Antibody Fv design against Streptomyces pyridoxine/pyridoxamine 5'-phosphate oxidase

A loop tryptophan is the most distinctive residue of this site on pyridoxine/pyridoxamine 5'-phosphate oxidase from Streptomyces. It forms a hydrophobic patch with a phenylalanine, a valine and a leucine, and the site also takes in a group of basic residues and an acidic, proline-rich loop.

Target sequence: MTPFGGFDSVTTSLLDDKNFATLATVNPDGGPQTSVVWYVREGDTVLISVTANRKKARNIERDPRVSLAVFDLSNPYRSAEIRGTAELLPDPDKVLPKRLSQRYLGEDPPPETASRLIVRITPERVNGFTV

Starting Fv: VH: EVQLVESGGGLVQPGGSLRLSCAASGFTFSDYYIHWVRQAPGKGLEWVASIYPKESFTSYADSVKGRFTISADTSKNTAYLQMNSLRAEDTAVYYCARRTRPFPDDDTPPQVGSYWGQGTLVTVSS VL: DIQMTQSPSSLSASVGDRVTITCRASQSIVIYLAWYQQKPGKAPKLLIYSASTLQSGVPSRFSGSRSGTDFTLTISSLQPEDFATYYCQQEGDRGTFGQGTKVEIK

Predicted complex (target, then binder):
């Protein structure tokens, strides 16, 4: 497999805009599970916050293959598919939910008791579109 | 049918206290944020406080923080606003509401819709 | 907190006019803005949520749009029942409101 060489400028711009992403994970029976998520780009990775007991977190722990689709809210012809491998990282201080809430709502999230994990997606293939 | 009914408004002197109630029905009370919003006579709407009853998560506007306490009794499907150290500028109609909340943090149930009580008047006057 | 700057504070219009009300957020809130209508003595009524989604039962003459942090409520052909005060509200948990726009009969 050819190594991923980093996001190009079009994909970087799309990810740095405040869009919504659809995350696909693999269920135990091999079928897909999708959900809409907030995200943030960190270098050549994409970060998503999840609670540890949700289906997507359990799916990733068992099978780290993921796909992420993002499109421009105001122009759906501007889009990307990011296929890659996810890893689950601890977030005991809940830094990522705070970062995401500030990015999307301009405020801190309410307090919560659930444990949080960072899903860090390392891309292996990016299929981008621009018009 | 989702319903919210406020009660407990009245006339109170500056520095006094009053407790408002918001009785809820027609939904699973503990699963939804409940908000208090007030409107002074002839003025606009002002958010006051919010609670998520399941976890007792609360937030307050700066204008009331330290003086007002929001709480909930899930066994009675009722939210409360305890108002202490009342001032003339707290004079308002107080609404309780359940409203649409941002959805793509899928760790909380989706909260859609807009439901308001009819309001209860609080007058702070000497 | 996010400041919601709403304009104009009031306007006069005739039945049939196109009316435009704007609301600017002091920071990005993406699409998370609601519009309400309020008549004297009544609780606010939701018209638009998530910037542009029409609430069930609201007439199609109401629409919402967004450009960056600027949000617009449009009434395409004003009706007698539309004379009211309109508010924007950011949809975060702190839920701050704009100052309101009173729409009056000319």

All structures and effects of edits are inferred from computer predictions, and none is measured. Binder residues are marked HC (heavy chain) or LC (light chain), while unmarked residues belong to the target. Numbering runs sequentially along each chain and follows no antibody scheme. Each step is made on the template, meaning the best design so far.

The first step pairs HC Pro102Ala with LC Val30Ala. The proline rests on Leu105, and the valine on Lys18 and Tyr104. Predicted binding is essentially unchanged, so the starting design stays the template. Both alanines keep those partners, while HC Asp106 gains contact with Ser35 and LC Ile31 with Leu73. Smaller side chains appear tolerable at these two positions.

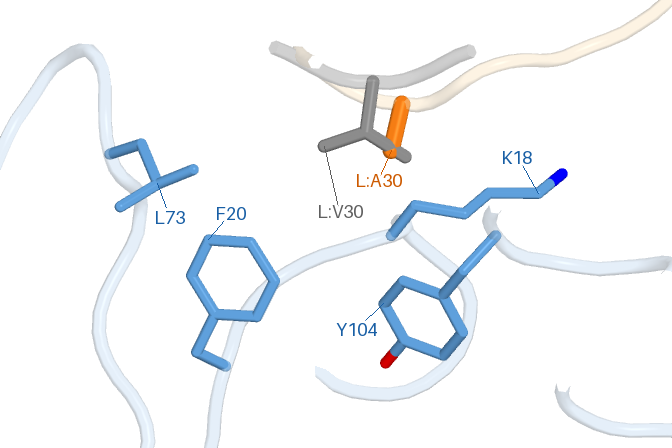
LC Val30Ala, with the old side chain in gray, the new one in orange, and target Lys18, Phe20, Leu73 and Tyr104 in blue. In every panel, a dashed line is a polar contact in that particular model; the text goes by what most predictions agree on, which may be fewer bonds.

The next step combines LC Ile29Tyr, LC Tyr32Ile, LC Asp93Asn and LC Arg94Lys. LC Tyr32 lies against Phe20, Trp38 and Leu105 and hydrogen-bonds to Trp38. LC Asp93 touches Pro110 and makes a backbone hydrogen bond to Glu107, despite their like charges. LC Ile29 only grazes Tyr104 and Leu105, as LC Arg94 does Glu107. The variant ranks far worse and cannot be placed reliably on the target. Losing the aromatic ring on the hydrophobic patch is one plausible cause.

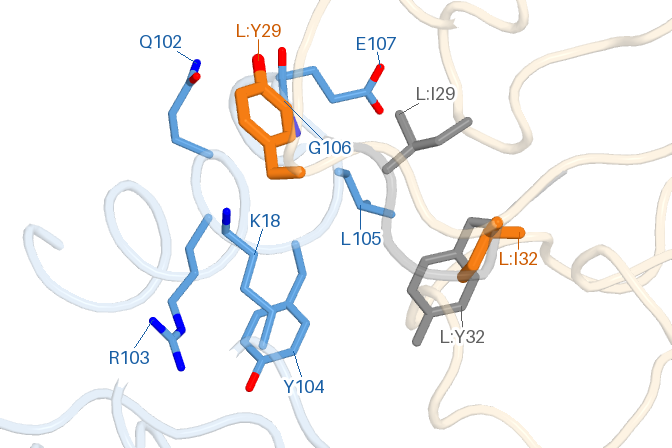
LC Tyr32Ile and LC Ile29Tyr on the template's pose, with Lys18, Tyr104 and Leu105.

HC Glu55Phe, at a residue that just reaches Thr113, is tried with LC Ile29Met, LC Tyr32Phe and LC Asp93Lys, which again alter the residues facing the hydrophobic patch and Glu107. Predicted binding is greatly reduced. No dependable structure emerges, so contacts cannot show which edit is responsible.

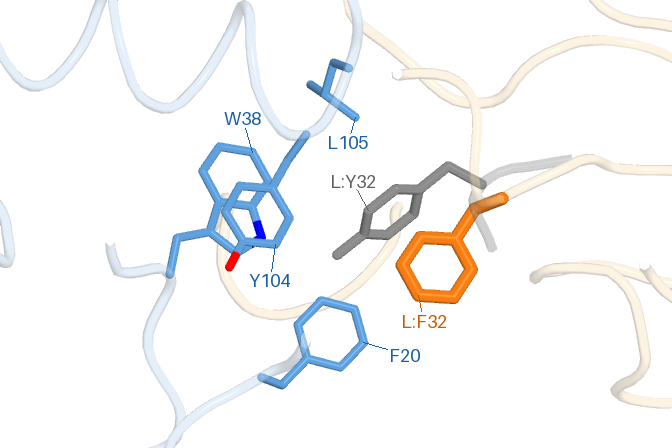
LC Tyr32Phe on the template's pose, with Phe20, Trp38, Tyr104 and Leu105.

Another step makes HC Phe57Tyr, HC Arg101Ser, LC Tyr32Arg and LC Asp93Glu. HC Phe57 sits against Pro111 and Glu112, HC Arg101 brushes Pro110, and the two LC residues hydrogen-bond to Trp38 and Glu107 respectively. The predicted effect is strongly negative, and the binding geometry is uncertain. Arginine probably suits the hydrophobic patch poorly, and glutamate keeps a negative charge near Glu107, but neither edit is isolated.

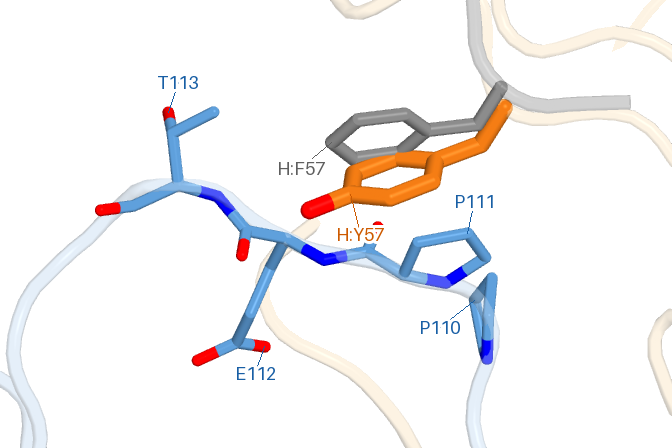
HC Phe57Tyr on the template's pose, with target Pro110 through Thr113.

HC Asp107Ser and LC Ile29Arg change a salt-bridge partner of Arg54 and the isoleucine at the edge of Tyr104 and Leu105. This pair is predicted to bind much worse, with no trustworthy pose. The cost may come from removing the salt bridge, or from putting a charge at a position that usually points inward to support the first LC binding loop.

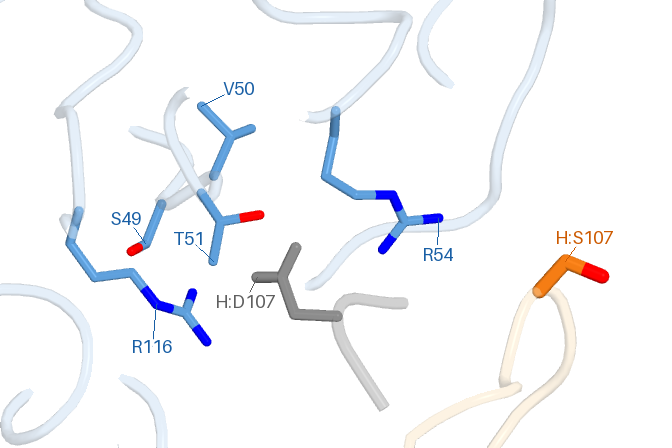
HC Asp107Ser on the template's pose, with Thr51, Arg54 and Arg116.

HC Glu55Gln comes with LC Val30Gln, replacing the faint contact on Thr113 and the valine against Lys18 and Tyr104. The design ranks far worse and its placement is unresolved. Since alanine is tolerated at LC position 30, a longer, polar side chain may fit badly there, although the HC edit could also be responsible.

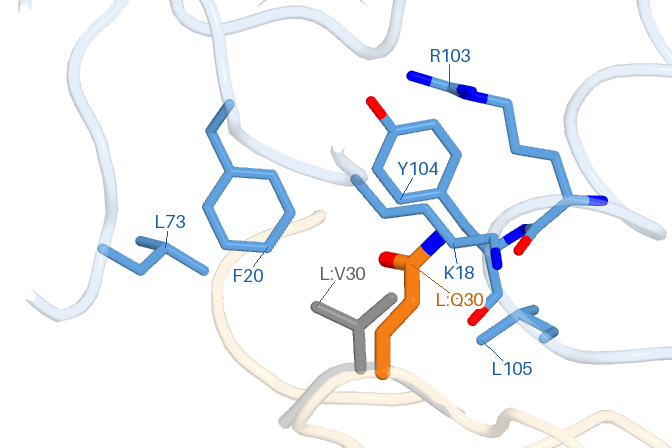
LC Val30Gln on the template's pose, with Lys18, Phe20 and Tyr104.

HC Asp106Glu, made alone, lengthens an acid in the third HC binding loop that forms salt bridges with Arg54 and Lys56. Predicted binding is improved, and this variant becomes the template. The glutamate keeps only the bridge to Arg54. Its extra reach may give that pairing a better geometry, but the contacts do not explain the gain.

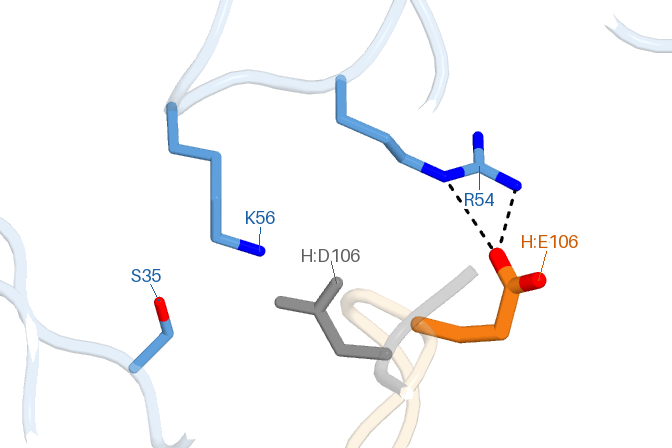
HC Asp106Glu with Ser35, Arg54 and Lys56.

HC Tyr33Asp changes a residue in the first HC binding loop that has only glancing contact with Pro110. The effect is predicted to be large and negative, and no reliable complex is obtained. The tyrosine may support the neighbouring binder loops, or the new charge may be unwelcome near the target's acidic loop. A residue can evidently matter while making little direct contact.

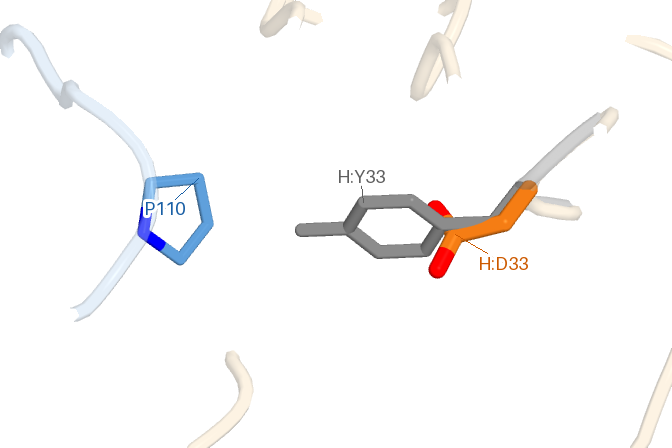
HC Tyr33Asp on the template's pose, with target Pro110.

HC Phe57Arg replaces a ring that, in the current template, lies on Pro110 and Pro111. It ranks far worse, leaving the pose in doubt. Proline rings pack well against aromatic faces, and a flexible, charged arginine is probably a poor substitute, even with Glu112 nearby.

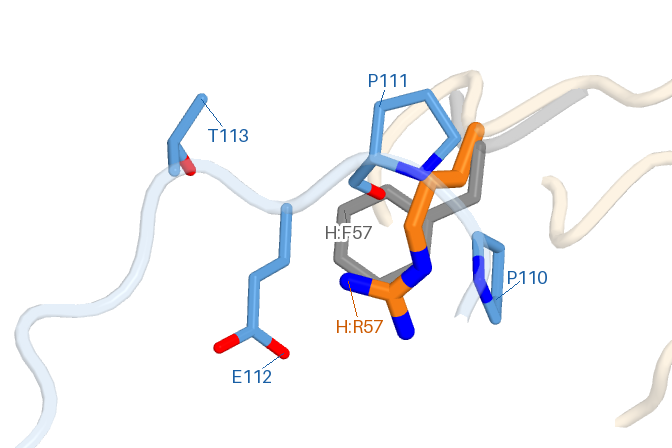
HC Phe57Arg on the template's pose, with target Pro110 through Thr113.

The following step combines HC Phe57Tyr, HC Phe103Trp, HC Glu106Asp and LC Asp93His. In that order, the old residues contact Pro110 and Pro111, touch Trp38, pair with Arg54, and hold a like charge beside Glu107. The combination is predicted to bind better and becomes the template, with HC position 106 back at its starting aspartate. HC Tyr57 keeps both prolines, HC Trp103 meets Val36, and HC Asp106 makes a backbone hydrogen bond to Arg54. LC His93 retains the backbone hydrogen bond to Glu107 and touches Pro110. Relief of charge repulsion and a larger ring on the hydrophobic patch are both plausible contributors, though their shares are unknown.

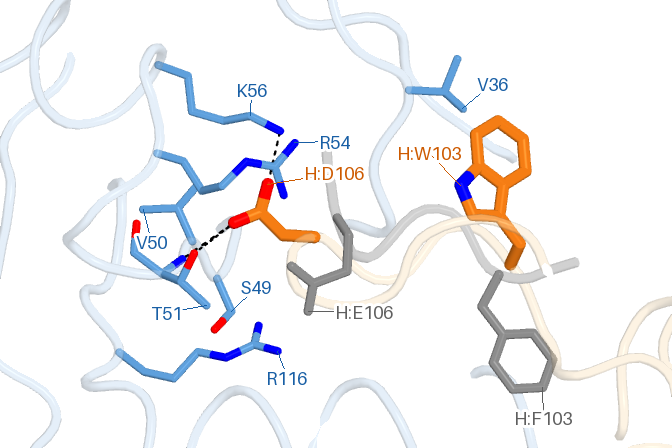
HC Glu106Asp and HC Phe103Trp with Val36, Arg54, Lys56 and Arg116.

HC Tyr33Asp, HC Asp105Tyr, LC Val30Ala and LC Arg94Glu are made together. HC Asp105 lies against Trp38 and LC Val30 against Lys18 and Tyr104, while HC Tyr33 skims Pro110 and LC Arg94 skims Glu107. Predicted binding is sharply reduced, with no settled pose. HC Tyr33Asp could account for this, given its earlier result alone, and an acid near Glu107 may add to the cost.

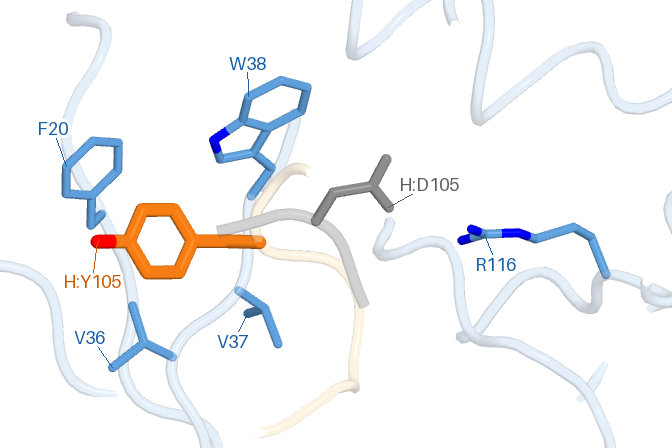
HC Asp105Tyr with Phe20, Val36, Trp38 and Arg116.

HC Asp105Ala and LC Ile29Phe shorten the acid beside Trp38 and enlarge the residue bordering Tyr104 and Leu105. The result ranks much worse. The alanine still touches Trp38 and adds a backbone hydrogen bond to Arg116, the phenylalanine reaches Leu105, and HC Trp103 gains a backbone hydrogen bond to Trp38. However, HC Pro102 loses Leu105 and LC Ser28 loses Lys18. The bulkier ring may distort its loop, or the missing acid may weaken attraction to the basic residues. New contacts alone do not guarantee a better design.

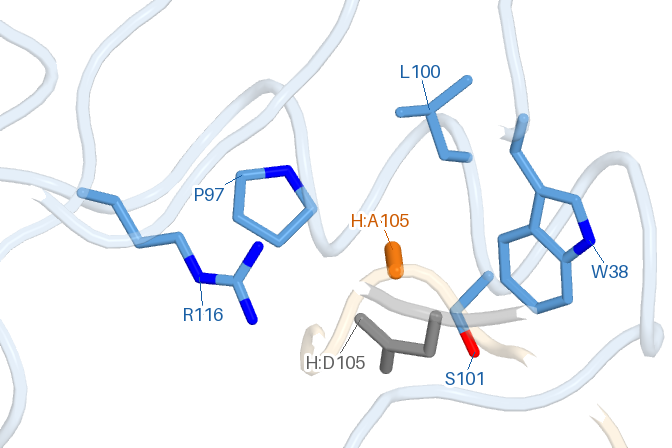
HC Asp105Ala with Trp38, Leu100 and Arg116.

HC Tyr57Phe removes the hydroxyl from the ring on Pro110 and Pro111, and HC Ser114Asp changes a residue with no lasting target contact. The predicted effect is negative. The phenylalanine shifts along the loop to Pro111, Glu112 and Thr113, while the aspartate stays off the target. This suggests a preference for tyrosine, although an indirect effect of the added charge cannot be excluded.

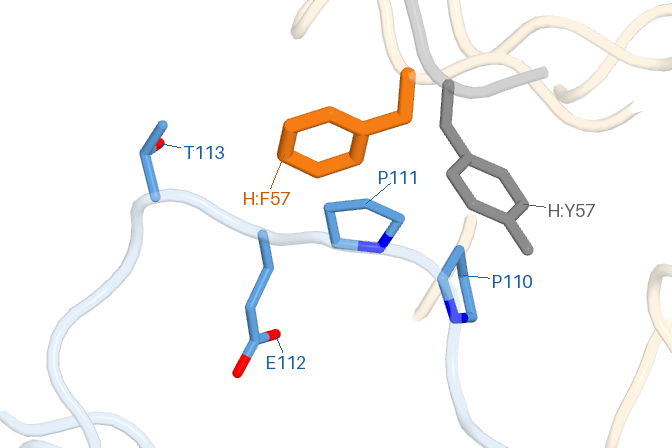
HC Tyr57Phe with target Pro110 through Thr113.

LC Ile29Met is next paired with LC Tyr32Lys. The isoleucine is marginal to the interface, whereas the tyrosine now contacts Phe20, Trp38, Tyr104 and Leu105 and still hydrogen-bonds to Trp38. This variant is predicted to bind far worse and has no convincing placement. As with isoleucine and arginine at LC position 32, the likely problem is the missing ring, though the methionine may contribute.

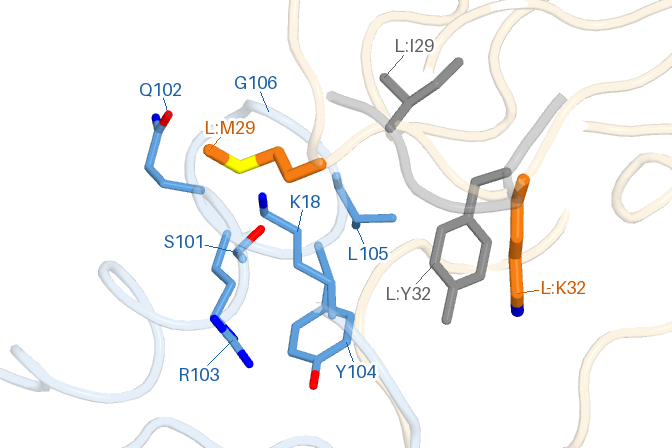
LC Tyr32Lys and LC Ile29Met on the template's pose, with Lys18, Tyr104 and Leu105.

HC Pro109Gly, at a loop position without consistent target contact, accompanies LC Tyr32Phe, at that same tyrosine on the hydrophobic patch. The pair ranks better and is carried into the template. LC Phe32 keeps Phe20, Trp38 and Leu105 without the hydrogen bond, so the ring seems to matter more than the hydroxyl. HC Trp103 gains Phe20, HC Asp105 gains Arg54, and HC Asp106 forms a salt bridge with Arg116, while HC Pro102 leaves Leu105. Glycine may let the long HC loop settle differently, but the two edits are not separated. The earlier poor result with LC Tyr32Phe probably reflects its companion edits or the different template.

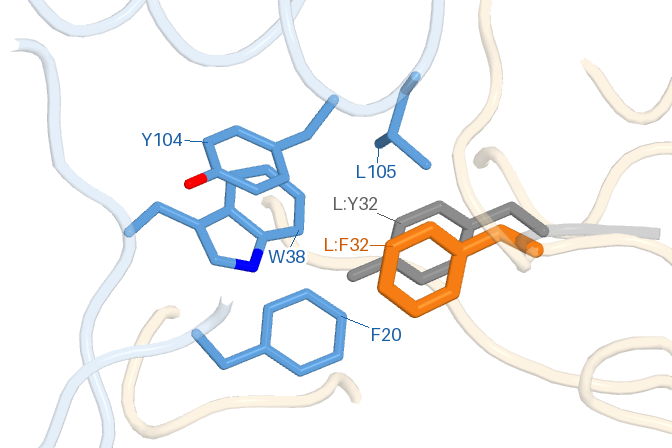
LC Tyr32Phe with Phe20, Trp38, Tyr104 and Leu105.

HC Pro110His and LC Ser28Tyr replace a proline nestled against Trp38 and Leu105 and a serine touching Lys18. Predicted binding is heavily reduced, and the complex cannot be modelled with confidence. Either larger side chain may crowd its site, and losing this proline may also change the loop's shape.

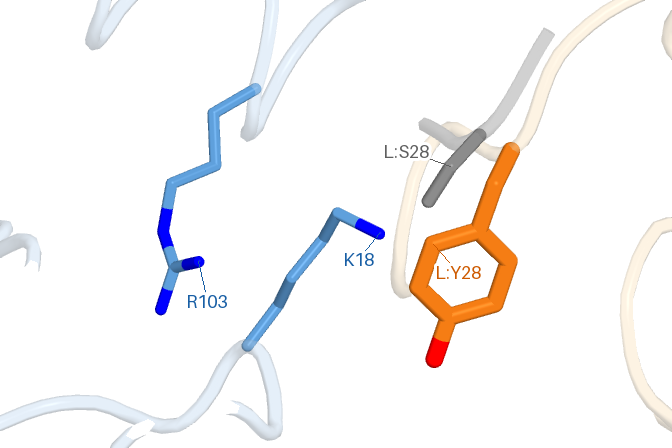
LC Ser28Tyr on the template's pose, with Lys18 and Arg103.

The best design overall carries HC Phe57Tyr, HC Phe103Trp, HC Pro109Gly, LC Tyr32Phe and LC Asp93His. It ranks far better than the start, and its interface is predicted with confidence.

Final Fv: VH: EVQLVESGGGLVQPGGSLRLSCAASGFTFSDYYIHWVRQAPGKGLEWVASIYPKESYTSYADSVKGRFTISADTSKNTAYLQMNSLRAEDTAVYYCARRTRPWPDDDTGPQVGSYWGQGTLVTVSS VL: DIQMTQSPSSLSASVGDRVTITCRASQSIVIFLAWYQQKPGKAPKLLIYSASTLQSGVPSRFSGSRSGTDFTLTISSLQPEDFATYYCQQEGHRGTFGQGTKVEIK

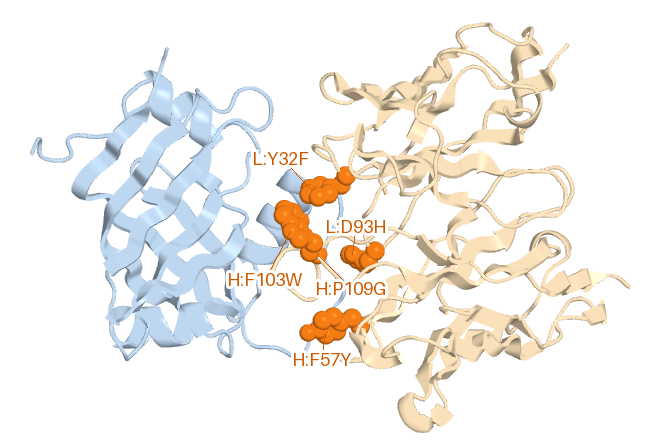
The whole final complex, with the target in pale blue, the binder in pale orange, and side chains that differ from the start as orange spheres.

The predictions favor a binder that covers the patch of Phe20, Val36, Trp38 and Leu105 with rings: aromatics at LC Phe32 and HC Trp103, and prolines at HC Pro104 and HC Pro110. LC Ile31 adds contact with Phe20, and compact residues at LC Ser28 and LC Val30 meet Lys18. The basic residues are matched by acids, with HC Asp105 pairing with Arg54 and Lys56, HC Asp106 with Arg116, and HC Asp107 with Arg54. Along the proline-rich loop, the favored residues are an aromatic at HC position 57, probably best as tyrosine, and a hydrogen-bonding ring at LC His93, which engages Glu107 and the backbone of Asp108.

The predictions disfavor aspartate in place of HC Tyr33 and arginine at HC position 57. With less certainty, because the edits come in combinations, they also argue against a nonaromatic residue at LC position 32, removing the acids of the long HC loop, placing acids near Glu107, and enlarging LC Ser28, LC Val30 or HC Pro110. LC Ile29 is best kept, since every variant that replaces it ranks far worse.